# Reading a minibinder interface through side-chain swaps

The target is a DNA-binding transcriptional regulator of the MarR family.

Target sequence: MTEPRWLDEHEKAAWIAFLSATNLVNRRLEQQLKDDAGLSHTQYEVLVQLNAADGGALRMTELADRLVTSKSGLTYQITQLERAGLVFRRSCPSDVRGVFAEITDQGREMLRLAAPGHVEAVRHALIDVLSPDQLAHIAEGLGEVARRLRS

Starting minibinder: GLAERVAEFERLLAESIAAKEAGDRARYVRVLRRLLELSRRIKARYEELHREAKRDYPGDEARLFETGDGVGIYRIAVNFLRLLLKKYAQ

Predicted complex (target, then binder):
Amino acid sequence: MTEPRWLDEHEKAAWIAFLSATNLVNRRLEQQLKDDAGLSHTQYEVLVQLNAADGGALRMTELADRLVTSKSGLTYQITQLERAGLVFRRSCPSDVRGVFAEITDQGREMLRLAAPGHVEAVRHALIDVLSPDQLAHIAEGLGEVARRLRS
Amino acid sequence: GLAERVAEFERLLAESIAAKEAGDRARYVRVLRRLLELSRRIKARYEELHREAKRDYPGDEARLFETGDGVGIYRIAVNFLRLLLKKYAQ
């Protein structure tokens, strides 16, 4: 068996920075949402995705794909949001086994109230730390990685 | 008890929606304050029950899930009501 192609010095630096920054940013944002809105990051992202969708609704499977999470993990988060009145689930008219999640007016209001503080946290933790060129490279590079892994 | 408080929460939530739809800001704020106080008590009770479930009934997975779920639901409610009151109550 041949040796793997080990990472060179520049590749190691990029890899370590990616892992470190991702972990630190996610930890900061999860804590901010918990403290300011009582939401998990997944719950916040559910509201964002549903609010942006036509009719405020997405299939549970599509929502899980967009959030890069398991269907069972998503179901738990949706159940809590539903019991709090921020979303509801309904059957799909064209597929009796399909389930849609839909945002309520209260869910849209929660998002409207929580979003400014969360956006500020995202800017402080990541966006305002970087130059415009660095942001463009991150969007292009990490966007390509995500595209390939989702297929 | 807890079931009675949860039923009251649901009634007050419906009243808050009606007050907002009617444009009755004073009633809306009053109902939101009652909801917040009630939500804090329900959350605290679920937190107590969840600690008890972990300590005294660790093999009862249904009890752990139900009590933990209650904590999560009412944490969301408390925070949403605080944000609403910050916006509407001045």
């Amino acid at each position: 068996m041949t040796e793997p192609r080990w990472l060179d010095e520049h590749e190691k630096a990029a890899w370590i920075a990616f892992l470190s920054a991702t972990n630190l940013v996610n930890r900061r944002l999860e804590q901010q949402l918990k403290d300011d809105a009582g939401l998990s990051h997944t719950q916040y992202e559910v509201l964002v995705q549903l609010n942006a969708a036509d009719g405020g609704a997405l299939r549970m499977t599509e929502l899980a794909d967009r959030l890069v999470t398991s269907k069972s993990g998503l179901t738990y988060q949706i159940t809590q949001l539903e019991r709090a009145g921020l979303v509801f689930r309904r059957s799909c008219p064209s597929d009796v086994r399909g389930v849609f999640a839909e945002i309520t007016d209260q869910g849209r209001e929660m998002l409207r109230l929580a979003a400014p503080g969360h956006v500020e946290a995202v800017r402080h933790a990541l966006i305002d730390v970087l130059s415009p060129d660095q942001l463009a490279h991150i969007a292009e590079g990490l966007g390509e990685v995500a595209r390939r892994l989702r297929s | 008890g807890l079931a009675e408080r949860v039923a009251e929460f649901e009634r007050l939530l419906a009243e808050s929606i009606a007050a907002k739809e009617a444009g009755d800001r004073a009633r809306y704020v009053r109902v939101l304050r009652r909801l917040l106080e009630l939500s804090r008590r329900i959350k605290a009770r679920y937190e107590e029950l969840h600690r008890e479930a972990k300590r005294d009934y660790p093999g009862d997975e249904a009890r752990l899930f139900e009590t933990g779920d209650g904590v999560g639901i009412y944490r969301i409610a408390v925070n949403f009501l605080r944000l609403l009151l910050k916006k509407y109550a001045q």

Every structure and binding outcome here is a computed prediction, with no laboratory measurement behind it.

## 1. F80I

In the model, does the binder swap F80I tighten or loosen the complex?

Result: It loosens the predicted complex greatly, so the starting design remains the parent sequence. Phe80, on the binder's third helix, rests against the target's Leu86, Gln106, Glu109, Met110 and Leu113. With isoleucine there, the binder cannot be placed reliably. A smaller, branched side chain probably cannot cover this largely hydrophobic patch as the ring does.

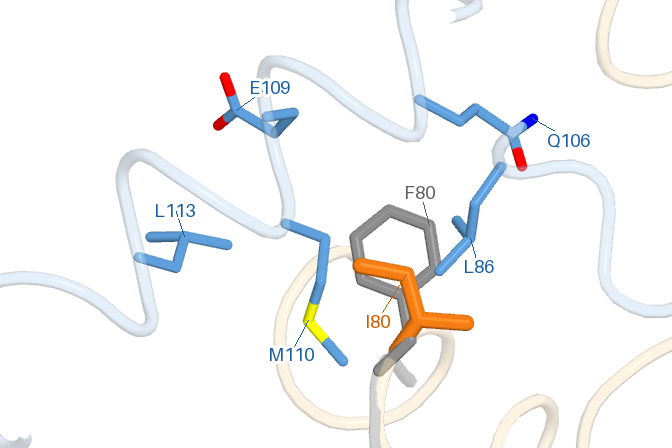
F80I, with the old side chain in gray, the new one in orange, and target residues Leu86, Gln106, Glu109, Met110 and Leu113 in blue. These views use one predicted model apiece and draw its polar contacts as dashes; the discussion ignores those that don't recur across predictions.

## 2. I17N

True or false: the I17N mutant is predicted to bind better than the parent sequence.

Result: False, it is predicted to bind worse, and the swap is dropped. Ile17, on helix 1, only grazes the target's Gln106, while Asn17 forms a hydrogen bond with it. That bond may not repay the cost of pulling two polar groups away from water, and asparagine is also a poor helix former.

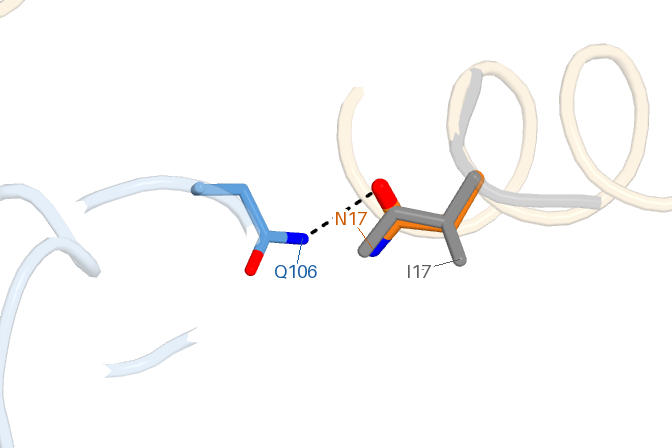
I17N beside the target's Gln106.

## 3. R75V

Does R75V strengthen or weaken the modelled complex?

Result: It does neither, and Arg75 stays. Arginine and valine both lie against Gly38 in a target loop, which suggests that this helix 3 contact needs neither a long side chain nor a charge.

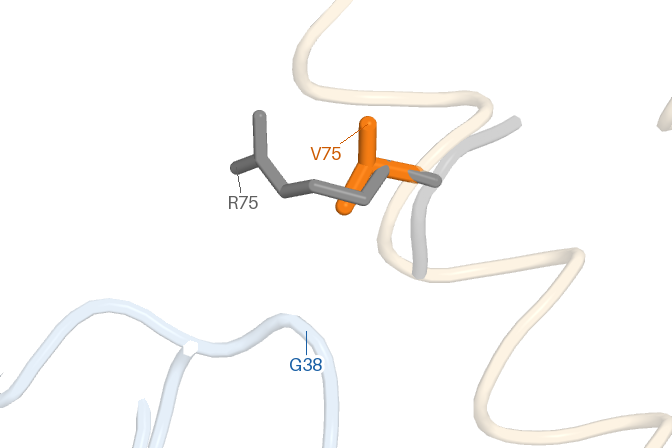
R75V next to the target's Gly38.

## 4. F80R

Is F80R expected to tighten or loosen the complex?

Result: It loosens the modelled complex drastically and is discarded. Phe80 had nestled against the target's Leu86, Met110 and Leu113, but the mutant has no dependable bound structure. Although the target's Glu109 offers an opposite charge nearby, arginine is probably too polar for the rest of the patch.

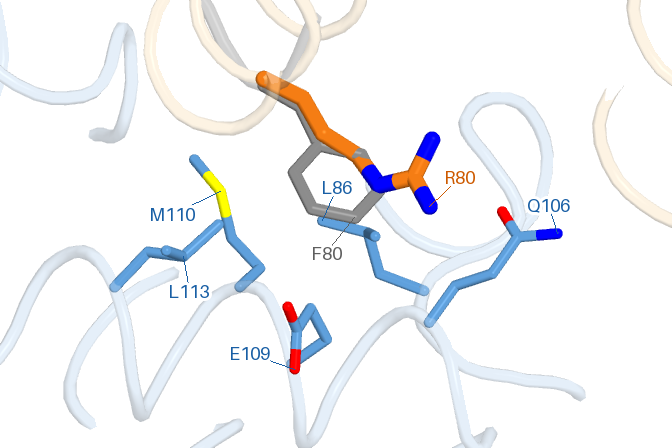
F80R with target residues Leu86, Gln106, Glu109, Met110 and Leu113.

## 5. I76L

True or false: in the model, the I76L mutant outperforms the parent sequence.

Result: False, its predicted binding is far worse, so Ile76 remains. This helix 3 residue fits against the target's Leu39, Gln80 and Ala84, and with leucine the binder's placement becomes uncertain. The two side chains have the same atoms but branch at different points, so shape is the likely problem.

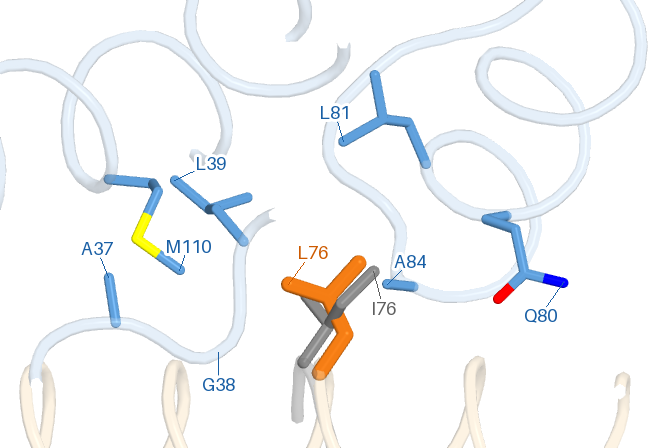
I76L among target residues including Leu39, Gln80 and Ala84.

## 6. L81Y

Is L81Y predicted to strengthen or weaken the complex?

Result: It strengthens the modelled complex greatly, and this mutant becomes the parent sequence. Leu81, on helix 3, has no consistent contact with the target, whereas Tyr81 brushes the target's Gln106. Next door, the binder's Arg82 gains a hydrogen bond to the backbone of the target's Asp36. The ring may help seat the helix, but these small changes do not fully explain so large a gain.

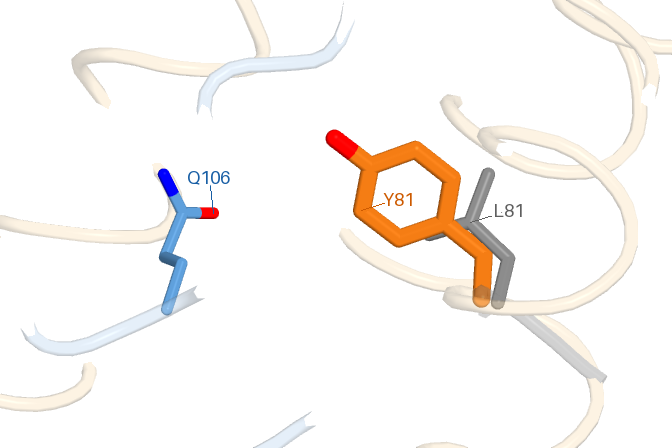
L81Y near the target's Gln106.

## 7. L83V

Does L83V tighten or loosen the computed complex?

Result: It loosens it severely in the model, and Leu83 is kept. Leucine reaches from helix 3 to the target's Leu113, while the valine mutant yields no trustworthy binding arrangement. Valine is shorter and less comfortable in a helix, so it may fail to maintain that hydrophobic contact.

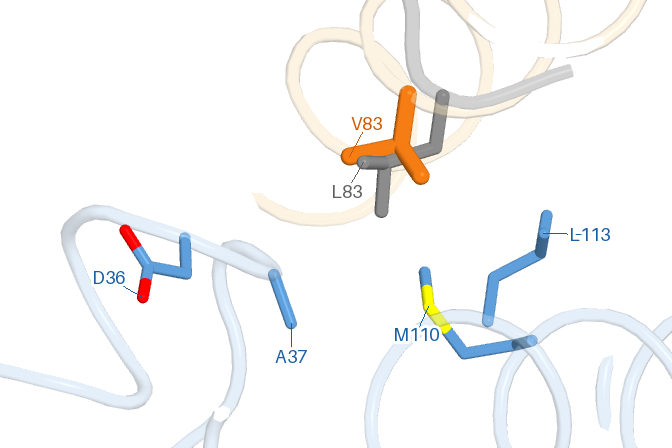
L83V with target residues Asp36, Ala37, Met110 and Leu113.

## 8. G72Q

True or false: the G72Q mutant is expected to bind more tightly than the parent sequence.

Result: False, it is expected to bind less tightly, and Gly72 stays. Glycine, on helix 3, hardly reaches the target's Gln80, whereas glutamine presses against it. The added contact does not account for the loss, though a long side chain might crowd a spot where the proteins approach closely.

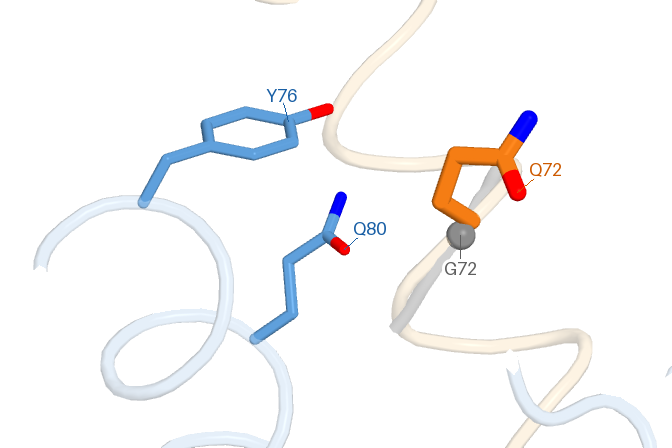
G72Q alongside the target's Tyr76 and Gln80.

## 9. R30E

In the model, does R30E strengthen or weaken the complex?

Result: Neither; predicted binding is about the same, and the swap is not adopted. Position 30, on helix 2, makes no lasting target contact with either charge. Elsewhere, the binder's Arg75 comes near the target's Lys34, also positive, at no evident cost.

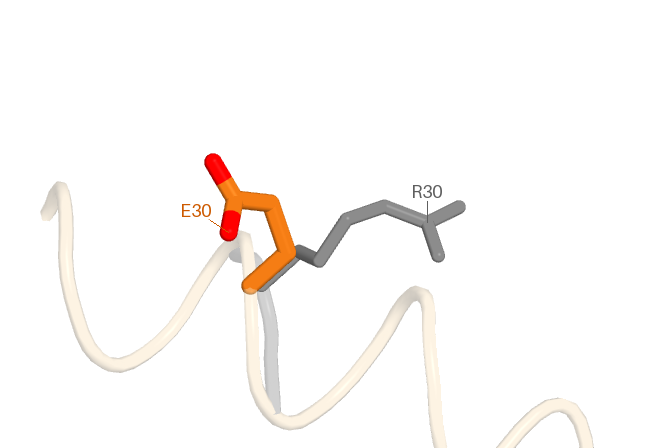
R30E, with no target residue close enough to be drawn.

## 10. F80L

Does F80L make the predicted complex tighter or looser?

Result: Looser in the model, so the parent sequence keeps Phe80. Leucine still meets the target's Leu86 and Met110 but gives up Gln106, Glu109 and Leu113. The binder's Lys20 gains a salt bridge to the target's Glu109, Ile76 reaches the target's Leu86, and Arg75 nears the like-charged target residue Lys34. Leucine seems to have suitable chemistry for this patch but too little surface to replace the ring.

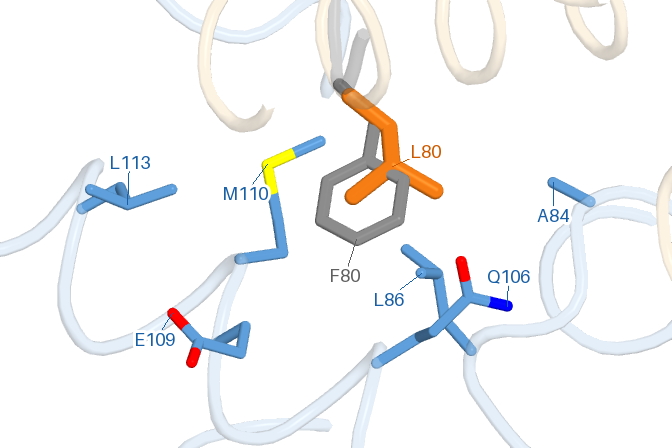
F80L amid target residues including Leu86, Met110 and Leu113.

## 11. I73Q

True or false: the I73Q mutant beats the parent sequence in predicted binding.

Result: False, it is predicted to fall behind and is set aside. Ile73, on helix 3, leans on the target's Gln80 and Arg83. Gln73 keeps the Arg83 contact and hydrogen-bonds to its backbone, but loses Gln80. The binder's Ile76 also picks up the target's Leu81 and Leu86. A long polar side chain may cost more to bury here than these additions return.

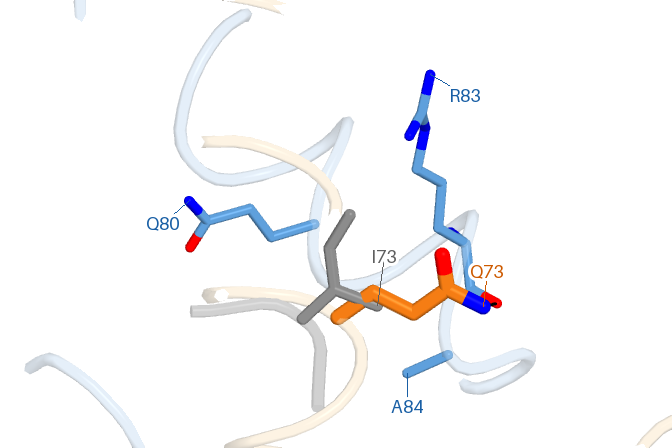
I73Q with the target's Gln80, Arg83 and Ala84.

## 12. R82M

Is R82M expected to strengthen or weaken the complex?

Result: It does neither in the model, and Arg82 stays. Methionine loses the hydrogen bond to the backbone of the target's Asp36 and finds no stable contact to replace it. That bond therefore looks dispensable, and is unlikely to be the main reason L81Y helps.

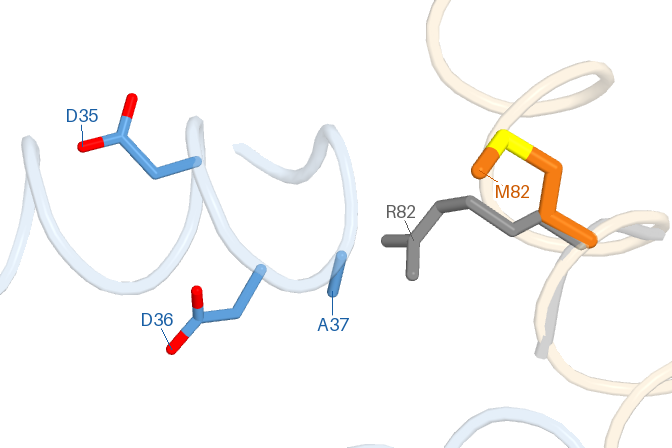
R82M near the target's Asp35, Asp36 and Ala37.

## 13. Y81R

In the model, does Y81R tighten or loosen the complex?

Result: It loosens the predicted complex, so Tyr81 is retained. Both side chains just skim the target's Gln106. The binder's Leu83 gains contact with the target's Ala37, while Ile76 loses the target's Gln80. These shifts hint that position 81 influences how helix 3 sits, though its own contacts leave the preference for tyrosine unexplained.

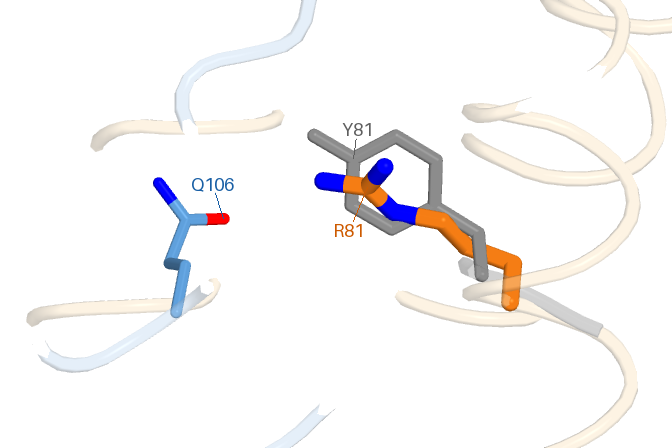
Y81R beside the target's Gln106.

## 14. D69A

True or false: the D69A mutant is predicted to outperform the parent sequence.

Result: True, it is predicted to bind better and becomes the new parent sequence. Asp69, on helix 3, hydrogen-bonds with the target's Gln80, partly through backbone atoms. Ala69 instead sits against the target's Tyr76 and shares a backbone hydrogen bond with it, while the binder's Ile76 gains the target's Leu81. Alanine favors helices and has no charge to bury, which may let this stretch settle more snugly.

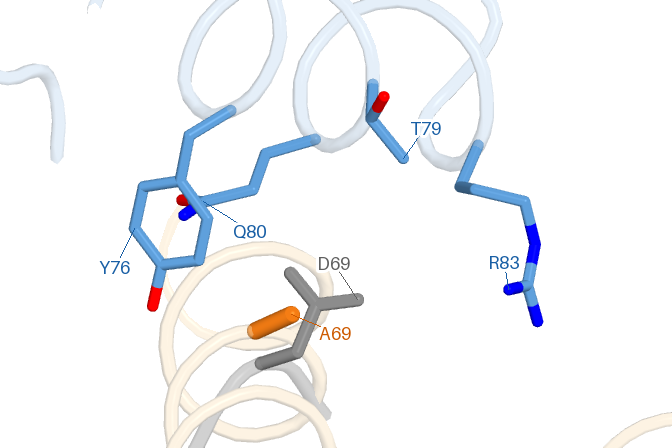
D69A with target residues Tyr76, Thr79, Gln80 and Arg83.

## 15. I73A

Does I73A strengthen or weaken the computed complex?

Result: It strengthens it in the model, and the swap joins the parent sequence. Despite its size, alanine keeps isoleucine's contacts with the target's Gln80 and Arg83. Elsewhere on the binder, Lys20 forms a salt bridge with the target's Glu109, Phe65 meets the target's Thr79, and Glu66 gains a backbone hydrogen bond with the target's Arg83. Taken with I73Q, this suggests that a small nonpolar residue here lets other parts of the binder move in.

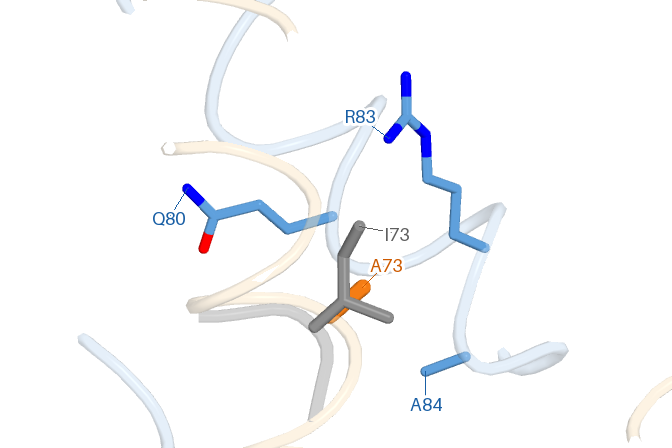
I73A next to the target's Gln80, Arg83 and Ala84.

## 16. Y46F

Is Y46F predicted to tighten or loosen the complex?

Result: Neither; modelled binding is essentially unchanged, and Tyr46 stays. This helix 2 tyrosine lightly touches the target's Arg83. Phenylalanine, which lacks the hydroxyl, makes no regular contact, so that touch apparently contributes little.

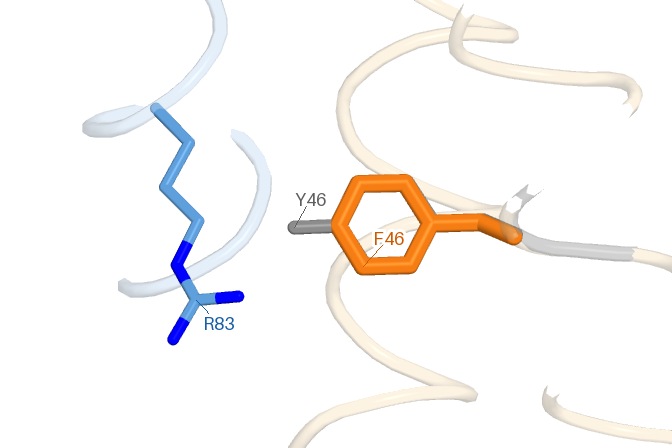
Y46F near the target's Arg83.

## 17. I76V

True or false: the I76V mutant is expected to bind better than the parent sequence.

Result: False, the two are predicted to roughly tie, and Ile76 is kept. Valine holds on to the target's Leu39, Ala84 and Leu86 but loses Gln80 and Leu81. Also gone are the backbone hydrogen bond between the binder's Glu66 and the target's Arg83, and the contact of the binder's Arg75 with the target's Gly38. Unlike leucine, valine shares isoleucine's branch at the first side-chain carbon, so that shape may matter more than size.

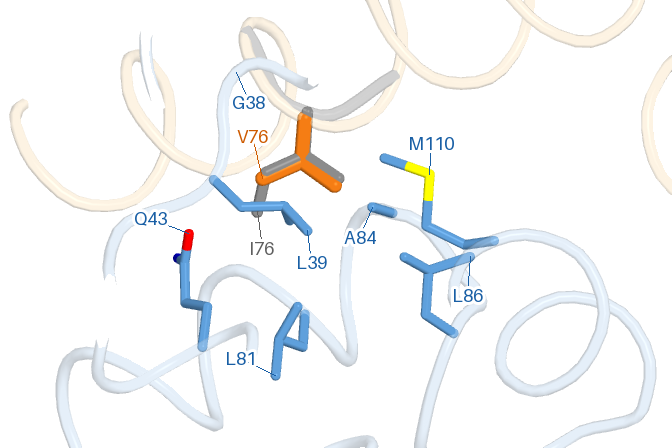
I76V among target residues including Leu39, Leu81, Ala84 and Leu86.

## The best design

The best design is L81Y/D69A/I73A, which is predicted to bind far better than the start and has a confidently modelled interface.

Final sequence: GLAERVAEFERLLAESIAAKEAGDRARYVRVLRRLLELSRRIKARYEELHREAKRDYPGDEARLFETGAGVGAYRIAVNFYRLLLKKYAQ

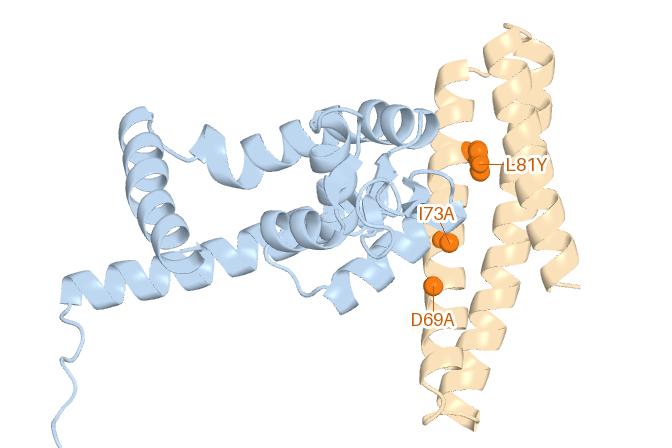
The whole final complex, with the target in pale blue, the binder in pale orange, and the side chains changed by L81Y/D69A/I73A as orange spheres.

## What this target wants from a binder

The predictions favor a hydrophobic core on the binder's third helix. Position 80 does best with phenylalanine, whose ring spans the target's Leu86, Met110 and Leu113. Position 76 suits isoleucine or valine against the target's Leu39, Ala84 and Leu86, and position 83 prefers leucine's reach toward the target's Leu113.

Beside that core, the model favors small binder residues facing the target's helix from Tyr76 to Arg83: Ala69, Gly72 and Ala73. It also prefers tyrosine at binder position 81, for reasons the contacts leave unclear. The binder's Lys20 and Lys87 form salt bridges with the target's Glu109, though no swap tests their value, and binder positions 30, 46, 75 and 82 each tolerate the one change tried.

The predictions argue against a smaller or charged residue at binder position 80, leucine at 76, valine at 83, glutamine at 72 or 73, and asparagine at 17. A close nonpolar fit appears to count for more on this surface than an added hydrogen bond.